# Reading an antibody interface, change by change

The starting design is an antibody Fv modelled against a largely helical surface of a conserved archaeal protein from Sulfolobaceae. Nothing here has been assayed: the structures and all effects on binding are computed.

Target: MSGLRVERLKRRGLRFLDNAKDDLKNGYYDIAIFHVEQAVQLYTKAVIFELFGKEYTIHGIRGLLSYLTKLLEENGYKELSRRIVEFTKENRDTLLGIEEAYISSRYEDIDFGRYEAESSVQTAESLIKLLDEIVDNVKLGKA

Starting design: VH: QVQLVQSGAEVKKPGASVKVSCKAFGYISTKSYSHWVRQAPGQGLEWVGWISIQLGITNYAQKFQGRVTMTRDTSISTAYMELSRLRSDDTAVYYCARDKEHILAMAIWGQGTMVTVSS VL: DIQMTQSPSSVSASVGDRVTIACRASESVMYWVNWYQQRPGKAPQLLIYAADSLHSGVPSRFSGSGSGTDFTLTINSLQPEDFATYYCQQDLIVPYTFGGGTKLEIK

Numbering is sequential along each chain. Antibody residues are marked HC (heavy chain) or LC (light chain), and unmarked residues belong to the target.

In CDR-L1, LC Met30, LC Tyr31 and LC Trp32 lie against the target's helices. LC Asp52 pairs with Lys89, and CDR-L3 meets Arg62. On the heavy side, CDR-H3 rests on Asp93 and Leu96, CDR-H2 covers Ser104, Tyr107 and Ile110, and HC Lys31 pairs with Glu116.

Each mutant is made from, and compared with, the best design so far, called the reference. The starting design holds that role until a mutant outranks it.

## The CDR-H1, CDR-H2 and CDR-L1 contacts

What does HC p.Lys31Gln + HC p.Leu55Ile do?

Prediction: The mutant ranks far lower. In the reference, HC Lys31 forms a salt bridge with Glu116, and HC Leu55 lies against Ser104 and Ile110. Glutamine removes the charge, while isoleucine branches closer to the backbone. Either could matter, but the mutant cannot be placed reliably on the target, so its contacts are unknown.

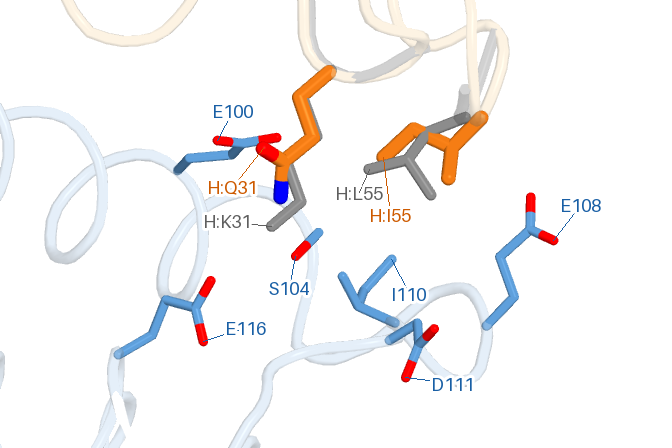
HC p.Lys31Gln + HC p.Leu55Ile is overlaid on the reference pose, with old side chains gray, new ones orange, and target residues including Ser104, Ile110 and Glu116 blue. In every panel, a dashed line is a polar contact in that particular model; the text goes by what most predictions agree on, which may be fewer bonds.

How does HC p.Tyr33Ile + LC p.Tyr31Arg fare?

Prediction: The calculation strongly disfavors it. HC Tyr33 only grazes Glu100, whereas LC Tyr31 rests on Val85 and Lys89. No dependable pose emerges for the mutant. An arginine beside Lys89 may be repelled, though the effects of the two changes cannot be separated.

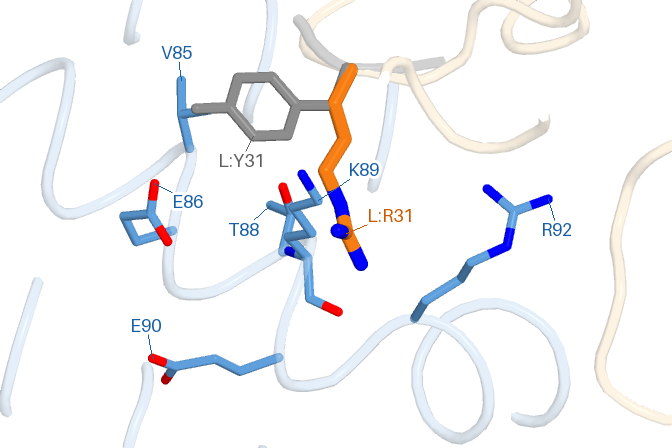
LC p.Tyr31Arg is overlaid on the reference pose near target Val85, Lys89 and Arg92.

What follows from LC p.Met30Ile?

Prediction: It is predicted to bind worse. LC Met30 reaches among Leu65, Ser66, Thr69, Val85 and Thr88, and isoleucine retains only Ser66. The pose shifts, parting HC Lys31 from Glu116 and LC Tyr31 from Val85. A long, flexible side chain probably fits between these helices better than a branched one.

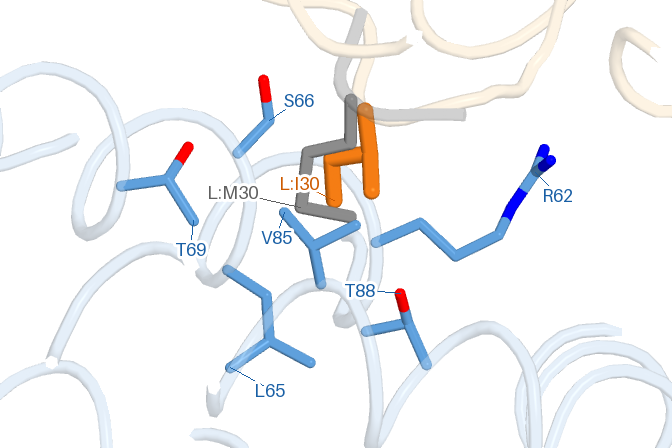
LC p.Met30Ile is shown with target Leu65, Ser66, Thr69, Val85 and Thr88.

## Around target Arg62 and Arg92

How does CDR-L3 respond to LC p.Leu92Val?

Prediction: This mutant ranks much lower. LC Leu92 leans on Arg62, and with valine the model finds no convincing arrangement of the complex. Being a carbon shorter, valine may fail to reach the arginine.

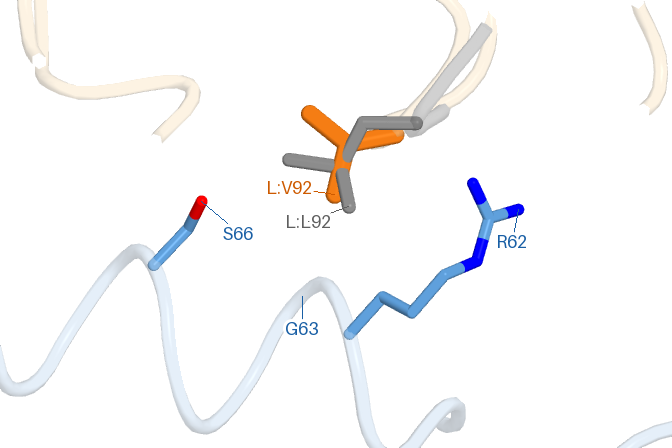
LC p.Leu92Val appears beside target Arg62, Gly63 and Ser66.

What about the framework change LC p.Tyr49Glu?

Prediction: It is disfavored by the calculation. LC Tyr49 lies against Arg92, but glutamate makes no lasting contact with the target. An opposite charge does not guarantee a salt bridge, and the ring seems to offer reach and surface that glutamate lacks.

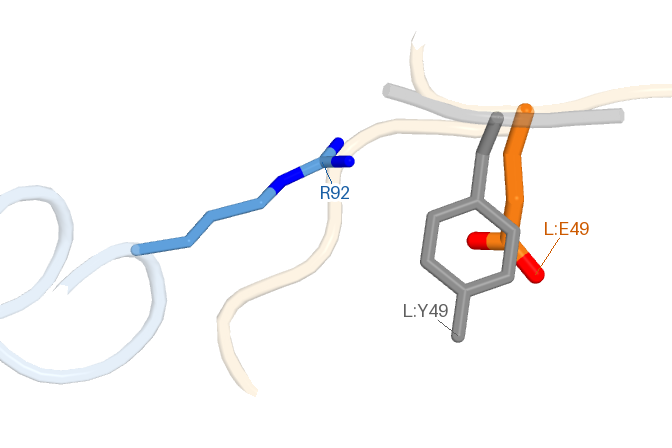
LC p.Tyr49Glu is shown with target Arg92.

Where does LC p.Tyr96Glu, in CDR-L3, rank?

Prediction: It ranks lower. The tyrosine brushes Arg62, and the glutamate finds no steady partner on the target. So small a contact hardly explains the result; the ring might also support the antibody's own loops.

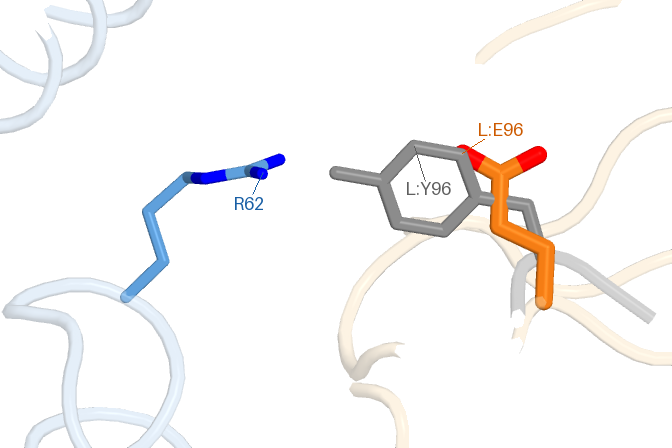
LC p.Tyr96Glu is drawn with target Arg62.

What happens in CDR-L1 with LC p.Met30Leu + LC p.Trp32Arg?

Prediction: The mutant is predicted to bind far worse. In the reference, LC Met30 sits between helices and LC Trp32 spreads over Arg62, Arg92 and Leu96. The mutant has no trustworthy pose. Putting a positive charge between arginines is a plausible cost, but the leucine may contribute too.

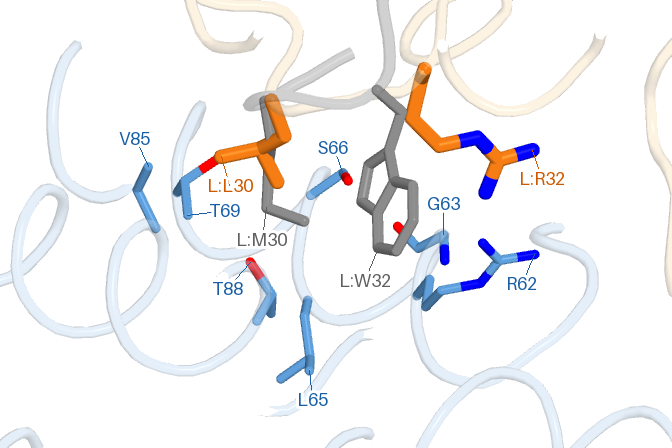
LC p.Met30Leu + LC p.Trp32Arg is shown near target Arg62, Leu65, Ser66 and Thr88.

## CDR-H2 and the CDR3 loops

What is the effect of HC p.Ile57Leu + HC p.Ile103Arg?

Prediction: The pair ranks higher and becomes the reference. HC Leu57, in CDR-H2, keeps the contact that isoleucine makes with Tyr107. In CDR-H3, HC Ile103 only skims Arg92 and Leu96, while its replacement comes close to Arg62, a like charge. Elsewhere, HC Lys31 trades its Glu116 salt bridge for a hydrogen bond to the backbone of Asp111. These contacts do not readily explain the gain, and neither change can be credited alone.

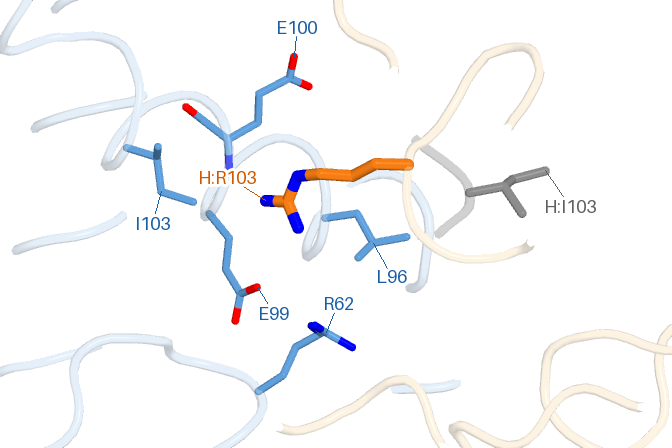
HC p.Ile103Arg is shown near target Arg62, Leu96 and Glu100, with the earlier binder overlaid on the new pose.

How does LC p.Asp91Thr + LC p.Leu92Tyr compare with this reference?

Prediction: It is heavily disfavored by the calculation. The backbone of LC Asp91 hydrogen-bonds to Arg62, and LC Leu92 rests against the same residue. The mutant's placement is too uncertain to assign contacts. Together with the valine result, this suggests a need for leucine's size and shape at LC position 92, although the threonine could share the blame.

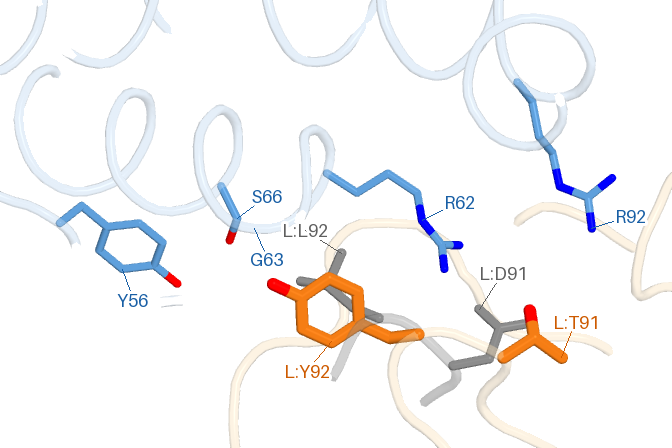
LC p.Asp91Thr + LC p.Leu92Tyr appears with target Tyr56, Arg62, Gly63 and Ser66.

## CDR-L1 along the helices

What does LC p.Met30Leu do by itself?

Prediction: It ranks lower. In the current reference, LC Met30 touches Leu65, Ser66, Val85 and Thr88. Leucine keeps Ser66 and Thr88 and adds Thr69, but loses the hydrophobic Leu65 and Val85. Isoleucine loses these too, which supports the idea that methionine's unbranched reach matters.

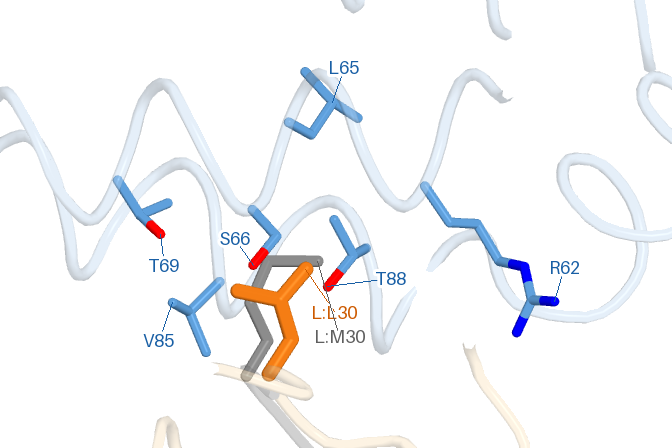
LC p.Met30Leu is drawn among target Leu65, Ser66, Thr69, Val85 and Thr88.

And the neighboring change, LC p.Tyr31Phe?

Prediction: The calculation favors it, and it is carried forward. The ring stays on Lys89 and exchanges Val85 for Thr88. LC Trp32 also gains Thr88, LC Ser28 gains a hydrogen bond to Ser66, and HC Lys31 recovers its salt bridge with Glu116. Removing the hydroxyl may let the ring, and the loop with it, settle more comfortably.

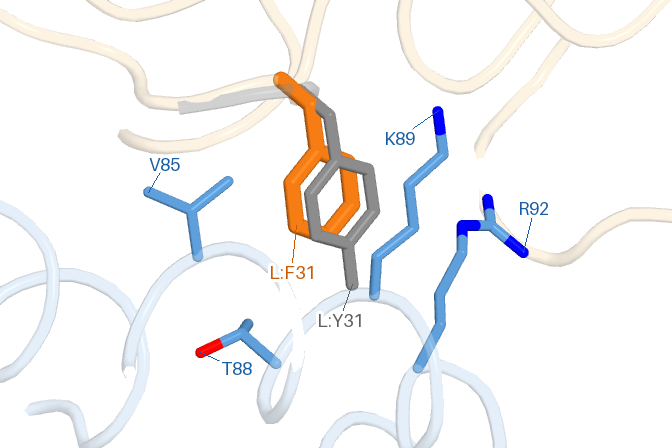
LC p.Tyr31Phe is shown with target Val85, Thr88, Lys89 and Arg92.

What comes of LC p.Val29Ile?

Prediction: The mutant is predicted to bind better and takes over as the reference. Both side chains make only glancing contact with Ser66, and LC Ser28 loses the hydrogen bond just gained. The contacts leave the improvement unexplained; perhaps the larger side chain braces the loop from within.

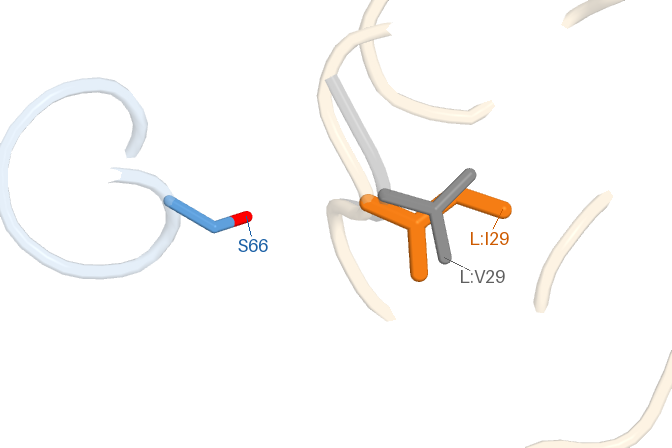
LC p.Val29Ile appears beside target Ser66.

## The arginine patch and the target's loop

How does LC p.Tyr49Asn + LC p.Asp91Pro turn out?

Prediction: It ranks lower. LC Tyr49 by now only brushes Arg92, and asparagine forms a hydrogen bond to it. LC Pro91 preserves the backbone bond to Arg62. HC Tyr33 engages Glu100 and HC His102 meets Leu96, but HC Arg103 loses its backbone bond to Arg92 and its contact with Leu96, and LC Ala50 loses its backbone bond to Lys89. The losses appear to outweigh the gains, with no way to tell which change is responsible.

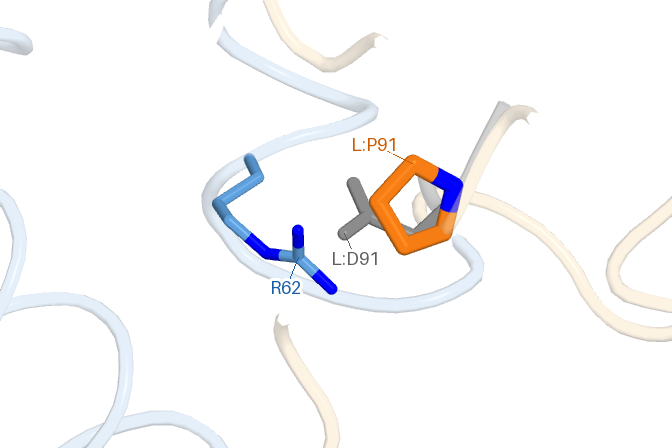
LC p.Asp91Pro is shown with target Arg62.

What results from HC p.Gln54Ser + LC p.Trp32Glu?

Prediction: It ranks about level, so the reference stays. HC Gln54 skims the target loop from Asp109 to Asp111, where serine makes no consistent contact. LC Trp32 covers Arg62, Thr88, Arg92 and Leu96; glutamate instead forms salt bridges with Arg62 and Arg92 and still lies against the latter. HC Tyr33 and HC Leu57 gain contact with Glu100, while HC Leu55 leaves Ser104, HC Leu104 leaves Leu96 and LC Met30 leaves Leu65. Charge pairing may offset the lost packing, though the glutamate is not tested alone.

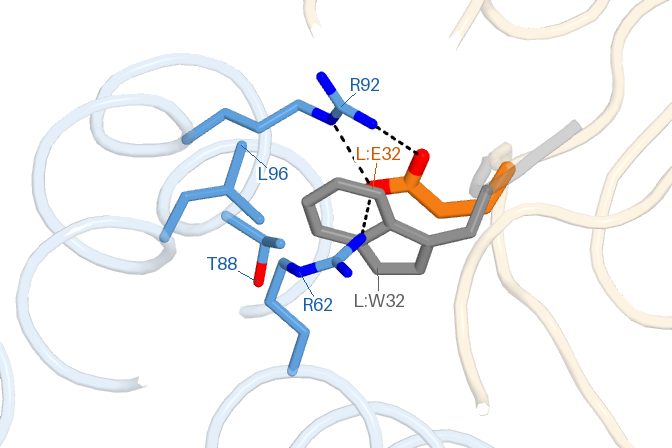
LC p.Trp32Glu is drawn with target Arg62, Thr88, Arg92 and Leu96.

## The whole interface

The best design carries HC p.Ile57Leu + HC p.Ile103Arg + LC p.Val29Ile + LC p.Tyr31Phe. It ranks far higher than the start, and its interface is modelled with confidence.

Final design: VH: QVQLVQSGAEVKKPGASVKVSCKAFGYISTKSYSHWVRQAPGQGLEWVGWISIQLGLTNYAQKFQGRVTMTRDTSISTAYMELSRLRSDDTAVYYCARDKEHRLAMAIWGQGTMVTVSS VL: DIQMTQSPSSVSASVGDRVTIACRASESIMFWVNWYQQRPGKAPQLLIYAADSLHSGVPSRFSGSGSGTDFTLTINSLQPEDFATYYCQQDLIVPYTFGGGTKLEIK

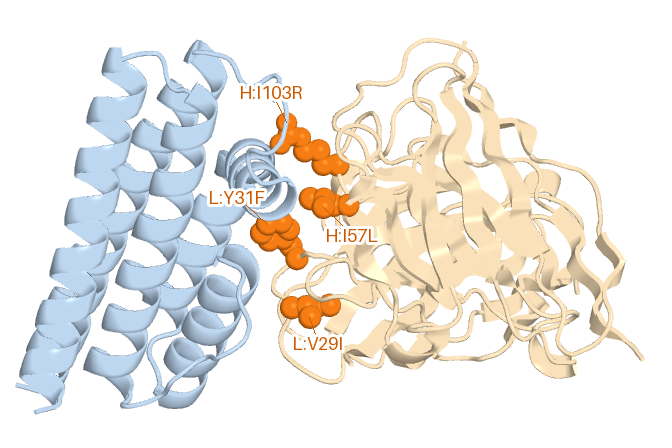
The final complex shows the target in pale blue and the binder in pale orange, with side chains that differ from the start as orange spheres.

Along the target's helices, the predictions favor a hydrophobic CDR-L1: isoleucine at LC 29, methionine at LC 30 reaching Leu65, Ile84 and Val85, and phenylalanine at LC 31 against Thr88 and Lys89. Around Arg62 and Arg92, they favor keeping LC Leu92, LC Tyr49 and LC Tyr96. Tryptophan suits LC 32, with glutamate a possible alternative. LC Asp52 supplies a salt bridge to Lys89, though no mutant tests it.

On the heavy chain, HC Leu57 and HC Arg103 are favored as a pair. In the final model, the leucine lies on target Ile103 and Tyr107, while the arginine pairs with Glu100, rests on Leu96 and hydrogen-bonds with Arg92 and Asp93. HC Lys31 and HC Leu55 hold the region around the target's loop.

The predictions argue against branched side chains at LC 30, a shorter one at LC 92, and glutamate at LC 49 or LC 96. Arginine at LC 31 or LC 32 also looks unsuited to this positively charged surface, although that evidence comes only from paired changes.